Designing a minibinder against a bacterial nucleotidyltransferase

Target nucleotidyltransferase: MAEKALATLKELAFLEDPSPVERDAAIQRFEYTFEAFWKALQAYLREKEGLEGASPKGVIRLAREVGLLRDEEARLALGMVDDRSLTVHTYNEPLARAIFRRLPDYARLMEQVLGRLRR

Starting binder: NEDEDAFDFYVEDDIRVTALREGDNYLLIFILDDEVYELEVKIDPGRPNHKEILKKIAEKYVEALRNR

Modelled complex:
């Protein structure tokens, strides 16, 4: 589920000069992808580590503590939580462009981490 | 191409602040305790240390918010 959403995000996240429509679509795909991603992390921690994270930031911090995420990966993932919160303001075009510029790194991170969750 | 008018910096190591420029006016956006904060700062972008000044202003603002 998260992997399908990630694939749709990747179709747009690496565009060098997106149109406003392509940028808005990429941001929406990031919203859905990140929601699925942090829920996958939450389920993994519950099932494999016996840990309950109640929020996206809580889940990411727990993932760092158990060694699933390196420190720099956790910092980037916490940035995704911030951008997920900021997407309600992306009618502000400078903000939308700033979020879009971060999507390639986000997509790479989510892909790497989802791969770690597989057995 | 537009990234010179938008940049990020960190306060307290883990609070990301996004600075968005409109002329001589910067909008600083960050999240603290699940709430979005915005701060407008007027500063000449040609001033050599303007990014350091923006960071200091954000640091003081975050400190003030934590002490309320």
């Amino acid at each position: 589920m998260a992997e399908k959403a990630l694939a749709t995000l990747k179709e747009l996240a690496f565009l060098e000069d997106p149109s406003p429509v392509e940028r808005d679509a990429a941001i929406q795909r990031f919203e859905y992808t990140f929601e699925a991603f942090w829920k996958a992390l939450q389920a993994y921690l519950r099932e494999k580590e016996g840990l309950e994270g109640a929020s996206p930031k809580g889940v990411i911090r727990l993932a760092r503590e158990v060694g699933l995420l390196r420190d720099e990966e956790a910092r980037l993932a916490l940035g995704m939580v911030d951008d997920r919160s900021l997407t309600v303001h992306t009618y502000n075009e400078p903000l939308a462009r700033a979020i879009f510029r971060r999507l390639p790194d986000y997509a790479r991170l989510m892909e790497q981490v989802l791969g770690r969750l597989r057995r | 191409n537009e990234d010179e008018d938008a940049f990020d910096f960190y306060v307290e190591d883990d609070i990301r602040v996004t600075a968005l420029r409109e002329g001589d006016n910067y909008l600083l956006i960050f999240i603290l305790d699940d709430e979005v904060y915005e701060l407008e700062v007027k500063i000449d972008p040609g001033r050599p240390n303007h990014k350091e000044i923006l960071k200091k202003i954000a640091e003081k603002y975050v400190e003030a918010l934590r002490n309320r």

All structures and binding effects here are computed estimates, and only experiments could confirm them.

Round 1. What does p.Leu20Pro do in the binder's second strand? Prediction: Binding is essentially unchanged, so the starting design remains the running best. Proline, also nonpolar, rests against the target's Pro94 and Leu95 as leucine did. Elsewhere, binder Asp5 gains contacts with target Pro94, Arg97 and Arg101, without a net benefit.

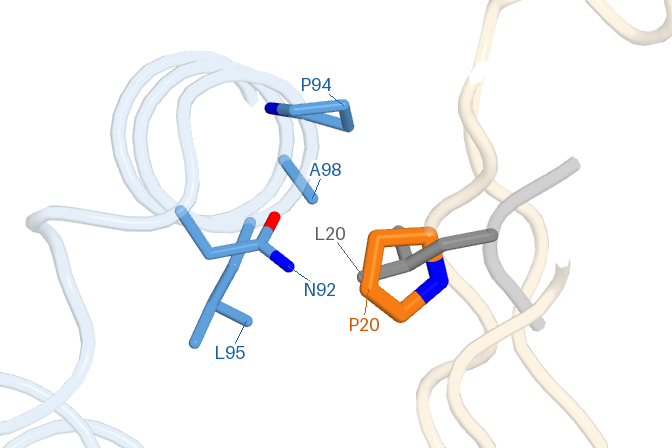
p.Leu20Pro near target Pro94 and Leu95, with the old side chain gray, the new one orange and target residues blue. Throughout, dashed lines are the polar contacts of just the one model drawn; the description keeps to bonds found in a majority of the models.

Round 2. How does p.Leu20Asn fare at the same position? Prediction: Affinity falls, and the mutation is dropped. Asparagine still meets target Pro94 but loses Leu95. A polar amide is probably a poor partner for this hydrophobic patch.

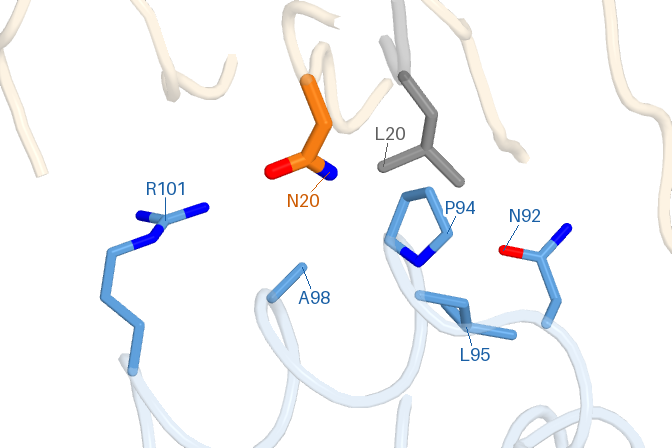
p.Leu20Asn beside target Pro94 and Leu95.

Round 3. What follows from p.Arg16Asp, also in the second strand? Prediction: The design ranks far lower and is discarded. Arginine formed a salt bridge with target Asp83 and a hydrogen bond with Tyr106, despite lying near the positive Arg102. The variant has no reliable modelled pose, but a short, acidic side chain would plausibly lose both bonds and repel Asp83.

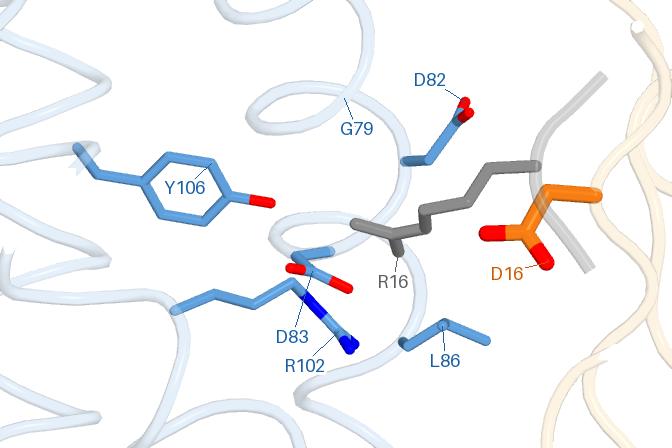
p.Arg16Asp with target Asp83, Arg102 and Tyr106.

Round 4. What is the effect of p.Ala6Ile + p.Asp8Asn in the first strand? Prediction: Binding stays about the same, and neither mutation is kept. Alanine only grazed target Arg101, whereas isoleucine lies against Arg97, Ala98 and Arg101 and makes a backbone hydrogen bond to Arg101. Neutral asparagine gives up the salt bridge to target Arg102. Gain and loss may cancel.

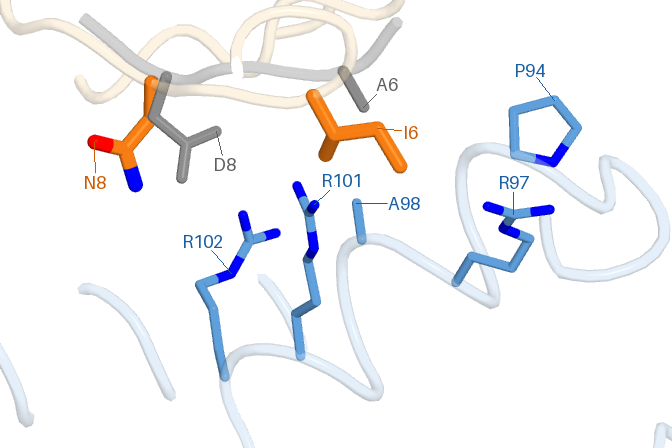
p.Ala6Ile + p.Asp8Asn near target Arg97, Ala98, Arg101 and Arg102.

Round 5. Where does p.Glu2Leu + p.Arg16Trp rank? Prediction: Far below the running best, which stands. No dependable pose emerges. The binder's loop residue Glu2 had no lasting target contact, so suspicion falls on tryptophan, which cannot pair by charge with target Asp83.

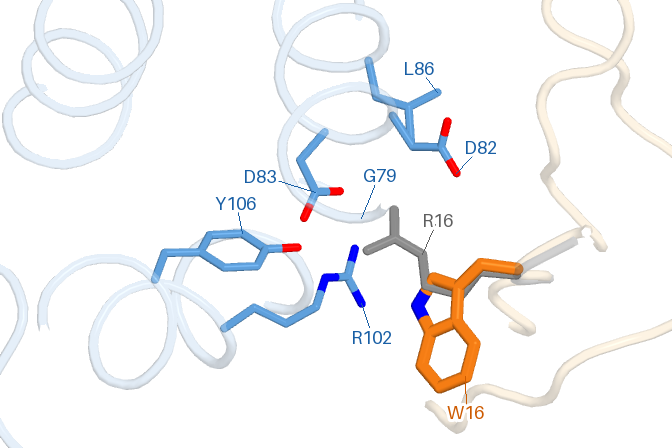
p.Arg16Trp, laid onto the earlier design's pose, near target Asp83, Arg102 and Tyr106.

Round 6. How does the binder respond to p.Asn25Gly + p.Ile31Val? Prediction: Affinity rises, and this becomes the running best. Loop position 25 makes no consistent target contact before or after. In the third strand, valine sits against target Asp82 and Leu86 just as the larger isoleucine did. The contacts do not explain the gain, and neither mutation can be credited alone.

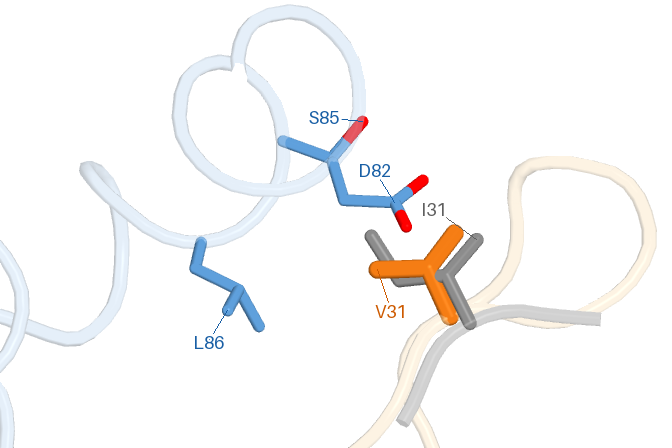
p.Ile31Val against target Asp82, Ser85 and Leu86.

Round 7. What happens with p.Glu22Gln in a binder loop? Prediction: Binding is about level, and the running best is retained. Glutamate's hydrogen bond to Asn92, in a target loop, gives way to a glancing contact, suggesting that this bond contributes little.

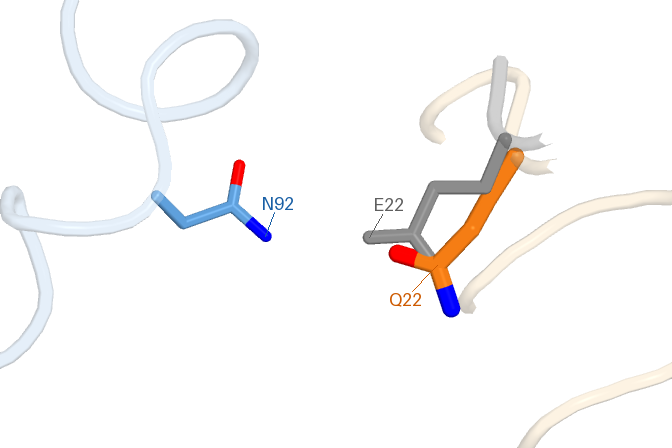
p.Glu22Gln next to target Asn92.

Round 8. What comes of replacing acids with amides in p.Asp8Asn + p.Asp13Asn? Prediction: The pair is computed to be unfavorable and is set aside. At position 8, the salt bridge to target Arg102 becomes a hydrogen bond. Loop position 13 loses its backbone hydrogen bond to target Arg75. Removing negative charge near these arginines may weaken attraction, though each mutation's share is unknown.

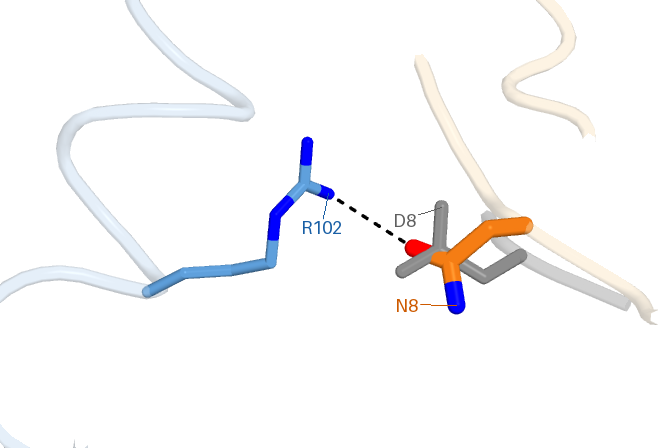
p.Asp8Asn next to target Arg102.

Round 9. How does p.Leu20Tyr + p.Glu22Gln compare with the running best? Prediction: It ranks lower and is not adopted. Tyrosine keeps target Pro94 and Leu95 and hydrogen-bonds to Asn92, while position 22 loses touch with the target. Binder Ile29 and Glu38 also gain contacts with target His89. Since p.Glu22Gln alone was neutral, tyrosine is the likelier cause, perhaps through its bulk, although the added contacts do not explain the decline.

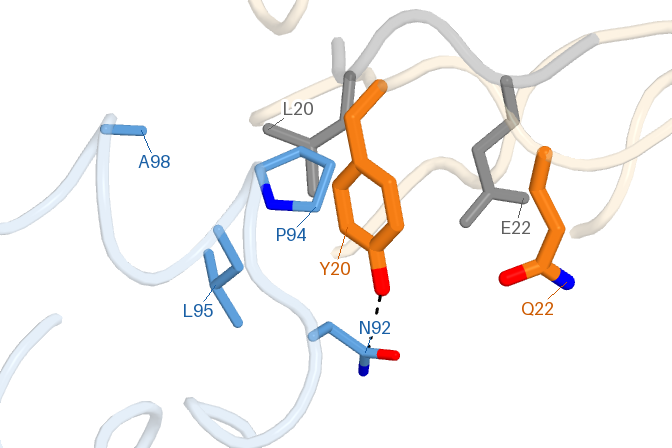
p.Leu20Tyr + p.Glu22Gln near target Asn92, Pro94 and Leu95.

Round 10. What does p.Arg16His + p.Leu20Asn do? Prediction: Binding is greatly reduced, so both mutations are dropped. The binder cannot be placed with confidence. Histidine is shorter than arginine and mostly uncharged, making it a doubtful partner for target Asp83, and p.Leu20Asn was already computed to be unfavorable alone.

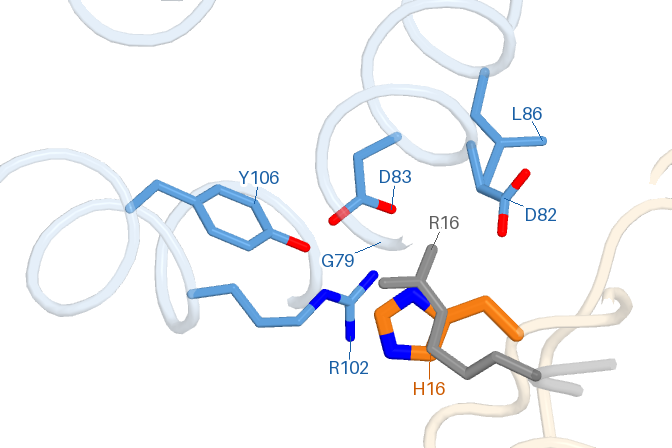
p.Arg16His with target Asp83, Arg102 and Tyr106.

Round 11. And p.Arg16Glu + p.Arg21His, both in the second strand? Prediction: Affinity falls sharply, leaving the running best in place. The pose is uncertain. Binder Arg21 only brushed target Pro94, so the charge reversal facing target Asp83 is the more plausible cause.

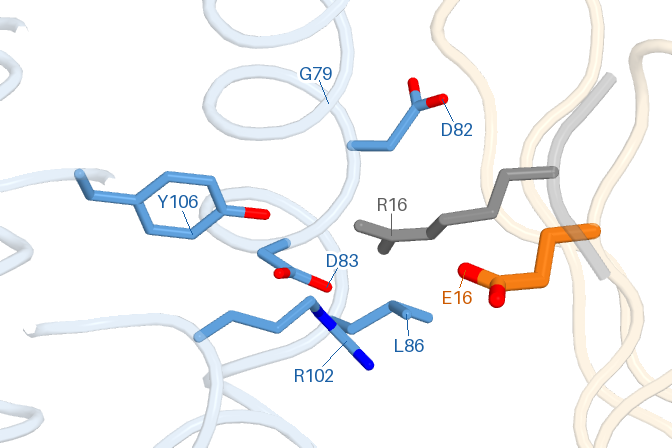
p.Arg16Glu with target Asp83, Arg102 and Tyr106.

Round 12. What results from p.Glu22Gln + p.Glu38Gln? Prediction: The design ranks higher and becomes the running best. Position 22 again loses its hydrogen bond to target Asn92, while position 38, in the fourth strand, skims target His89 before and after. Because p.Glu22Gln alone was neutral, the gain points to p.Glu38Gln or the combination. Lower negative charge might help, but no new contact accounts for it.

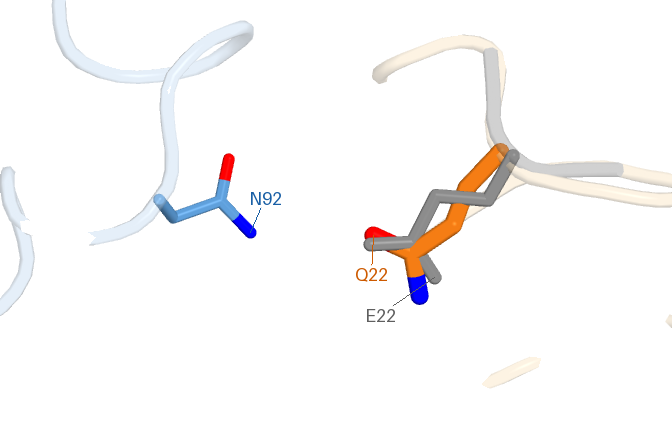
p.Glu22Gln beside target Asn92.

Round 13. How do the aromatic rings of p.Arg16Phe + p.Leu20Tyr fare? Prediction: They are computed to be strongly unfavorable and are not kept. No trustworthy pose is found. Phenylalanine can reproduce neither arginine's salt bridge to target Asp83 nor its hydrogen bond to Tyr106, and tyrosine at position 20 may add to the cost.

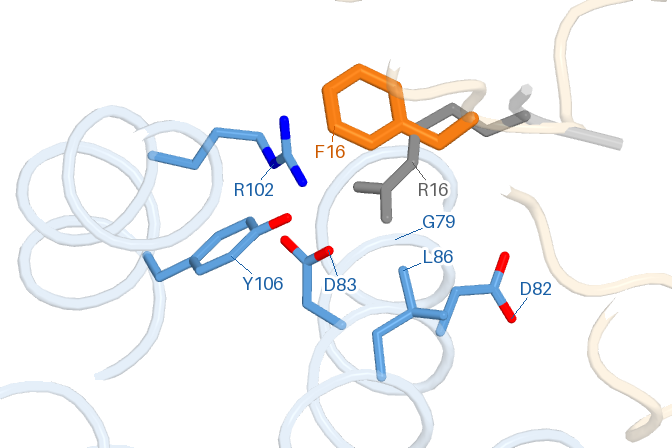
p.Arg16Phe with target Asp83, Arg102 and Tyr106.

Round 14. What is the outcome of p.Arg16Glu + p.Leu20Ile? Prediction: Binding is much reduced, and the running best holds. The binder's placement is again unresolved. Isoleucine preserves the nonpolar character facing target Pro94 and Leu95, but any effect is probably masked by putting an acid opposite target Asp83.

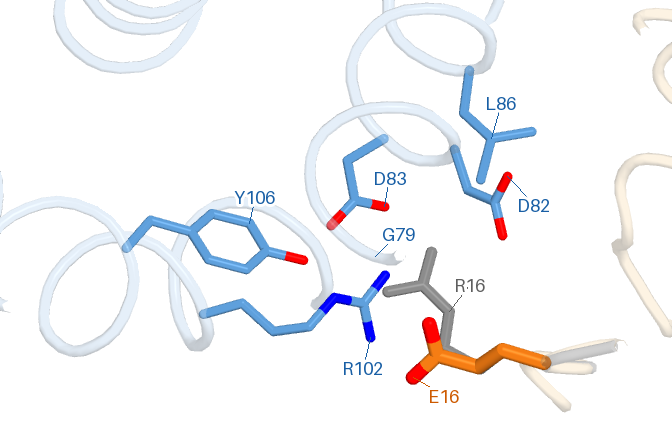
p.Arg16Glu, superimposed on the earlier design's pose, near target Asp83, Arg102 and Tyr106.

Round 15. What does p.Ala6Ser change in the first strand? Prediction: Affinity rises, and the mutation joins the running best. Where alanine hardly reached target Arg101, serine forms a hydrogen bond. Its hydroxyl adds a polar partner with little extra bulk, which likely explains this single mutation's benefit.

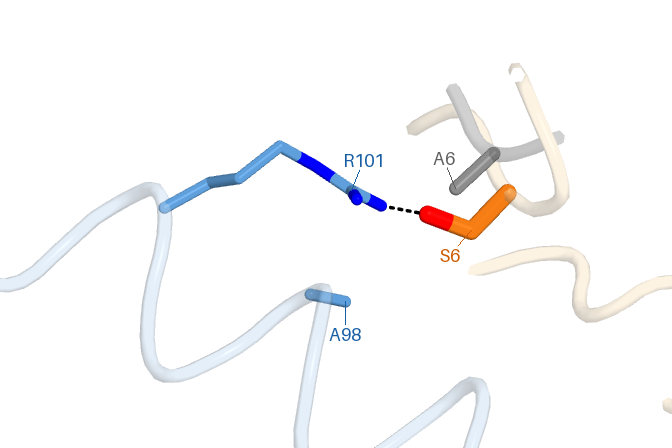
p.Ala6Ser near target Ala98 and Arg101.

Round 16. Where does p.Asp5Trp + p.Arg16Asn leave the design? Prediction: It ranks far lower and is rejected. In the running best, the binder's loop residue Asp5 rests on target Pro94 and forms a salt bridge with Arg97; tryptophan only grazes Arg97. Asparagine at position 16 loses target Asp83 and Tyr106 and scarcely reaches Arg102. Both losses probably contribute.

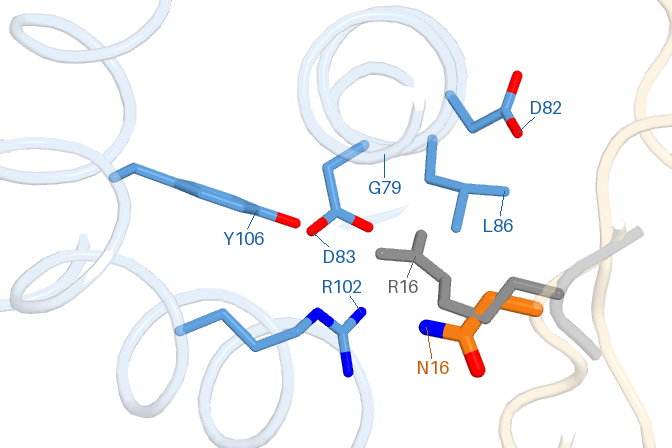
p.Arg16Asn with target Asp83, Arg102 and Tyr106.

The best design overall comes from round 15 and carries p.Ala6Ser + p.Glu22Gln + p.Asn25Gly + p.Ile31Val + p.Glu38Gln. It ranks far above the start, with a confidently predicted interface.

Final binder: NEDEDSFDFYVEDDIRVTALRQGDGYLLIFVLDDEVYQLEVKIDPGRPNHKEILKKIAEKYVEALRNR

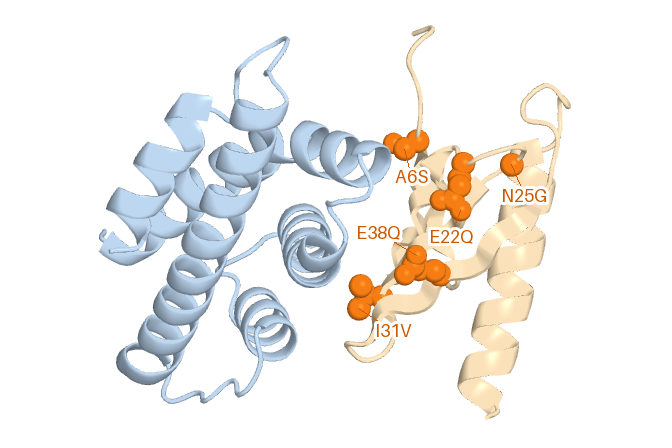
The final complex, with the target pale blue, the binder pale orange and side chains that differ from the start as orange spheres.

What does this target want from a binder? Above all, the predictions favor arginine at binder position 16, long and positive enough to pair with target Asp83 while reaching Tyr106. Every design replacing it ranks far lower, though only aspartate was tried alone. Along the target's basic surface, they favor a small hydrogen-bonding serine at binder position 6 for Arg101, and support keeping binder Asp5, Asp8 and Asp13 opposite Arg97, Arg102 and Arg75, with binder Tyr10 also against Arg75.

For nonpolar packing, the predictions favor leucine or proline at binder position 20, against target Pro94 and Leu95. Binder Ile29, Val31 and Val36 cover target Leu86, although their individual contributions are untested. Glycine at binder position 25 and glutamines at 22 and 38 are favored as parts of pairs, without a clear contact explanation. The changes to avoid are replacing Arg16, putting asparagine or probably tyrosine at position 20, and neutralizing Asp8 and Asp13 together.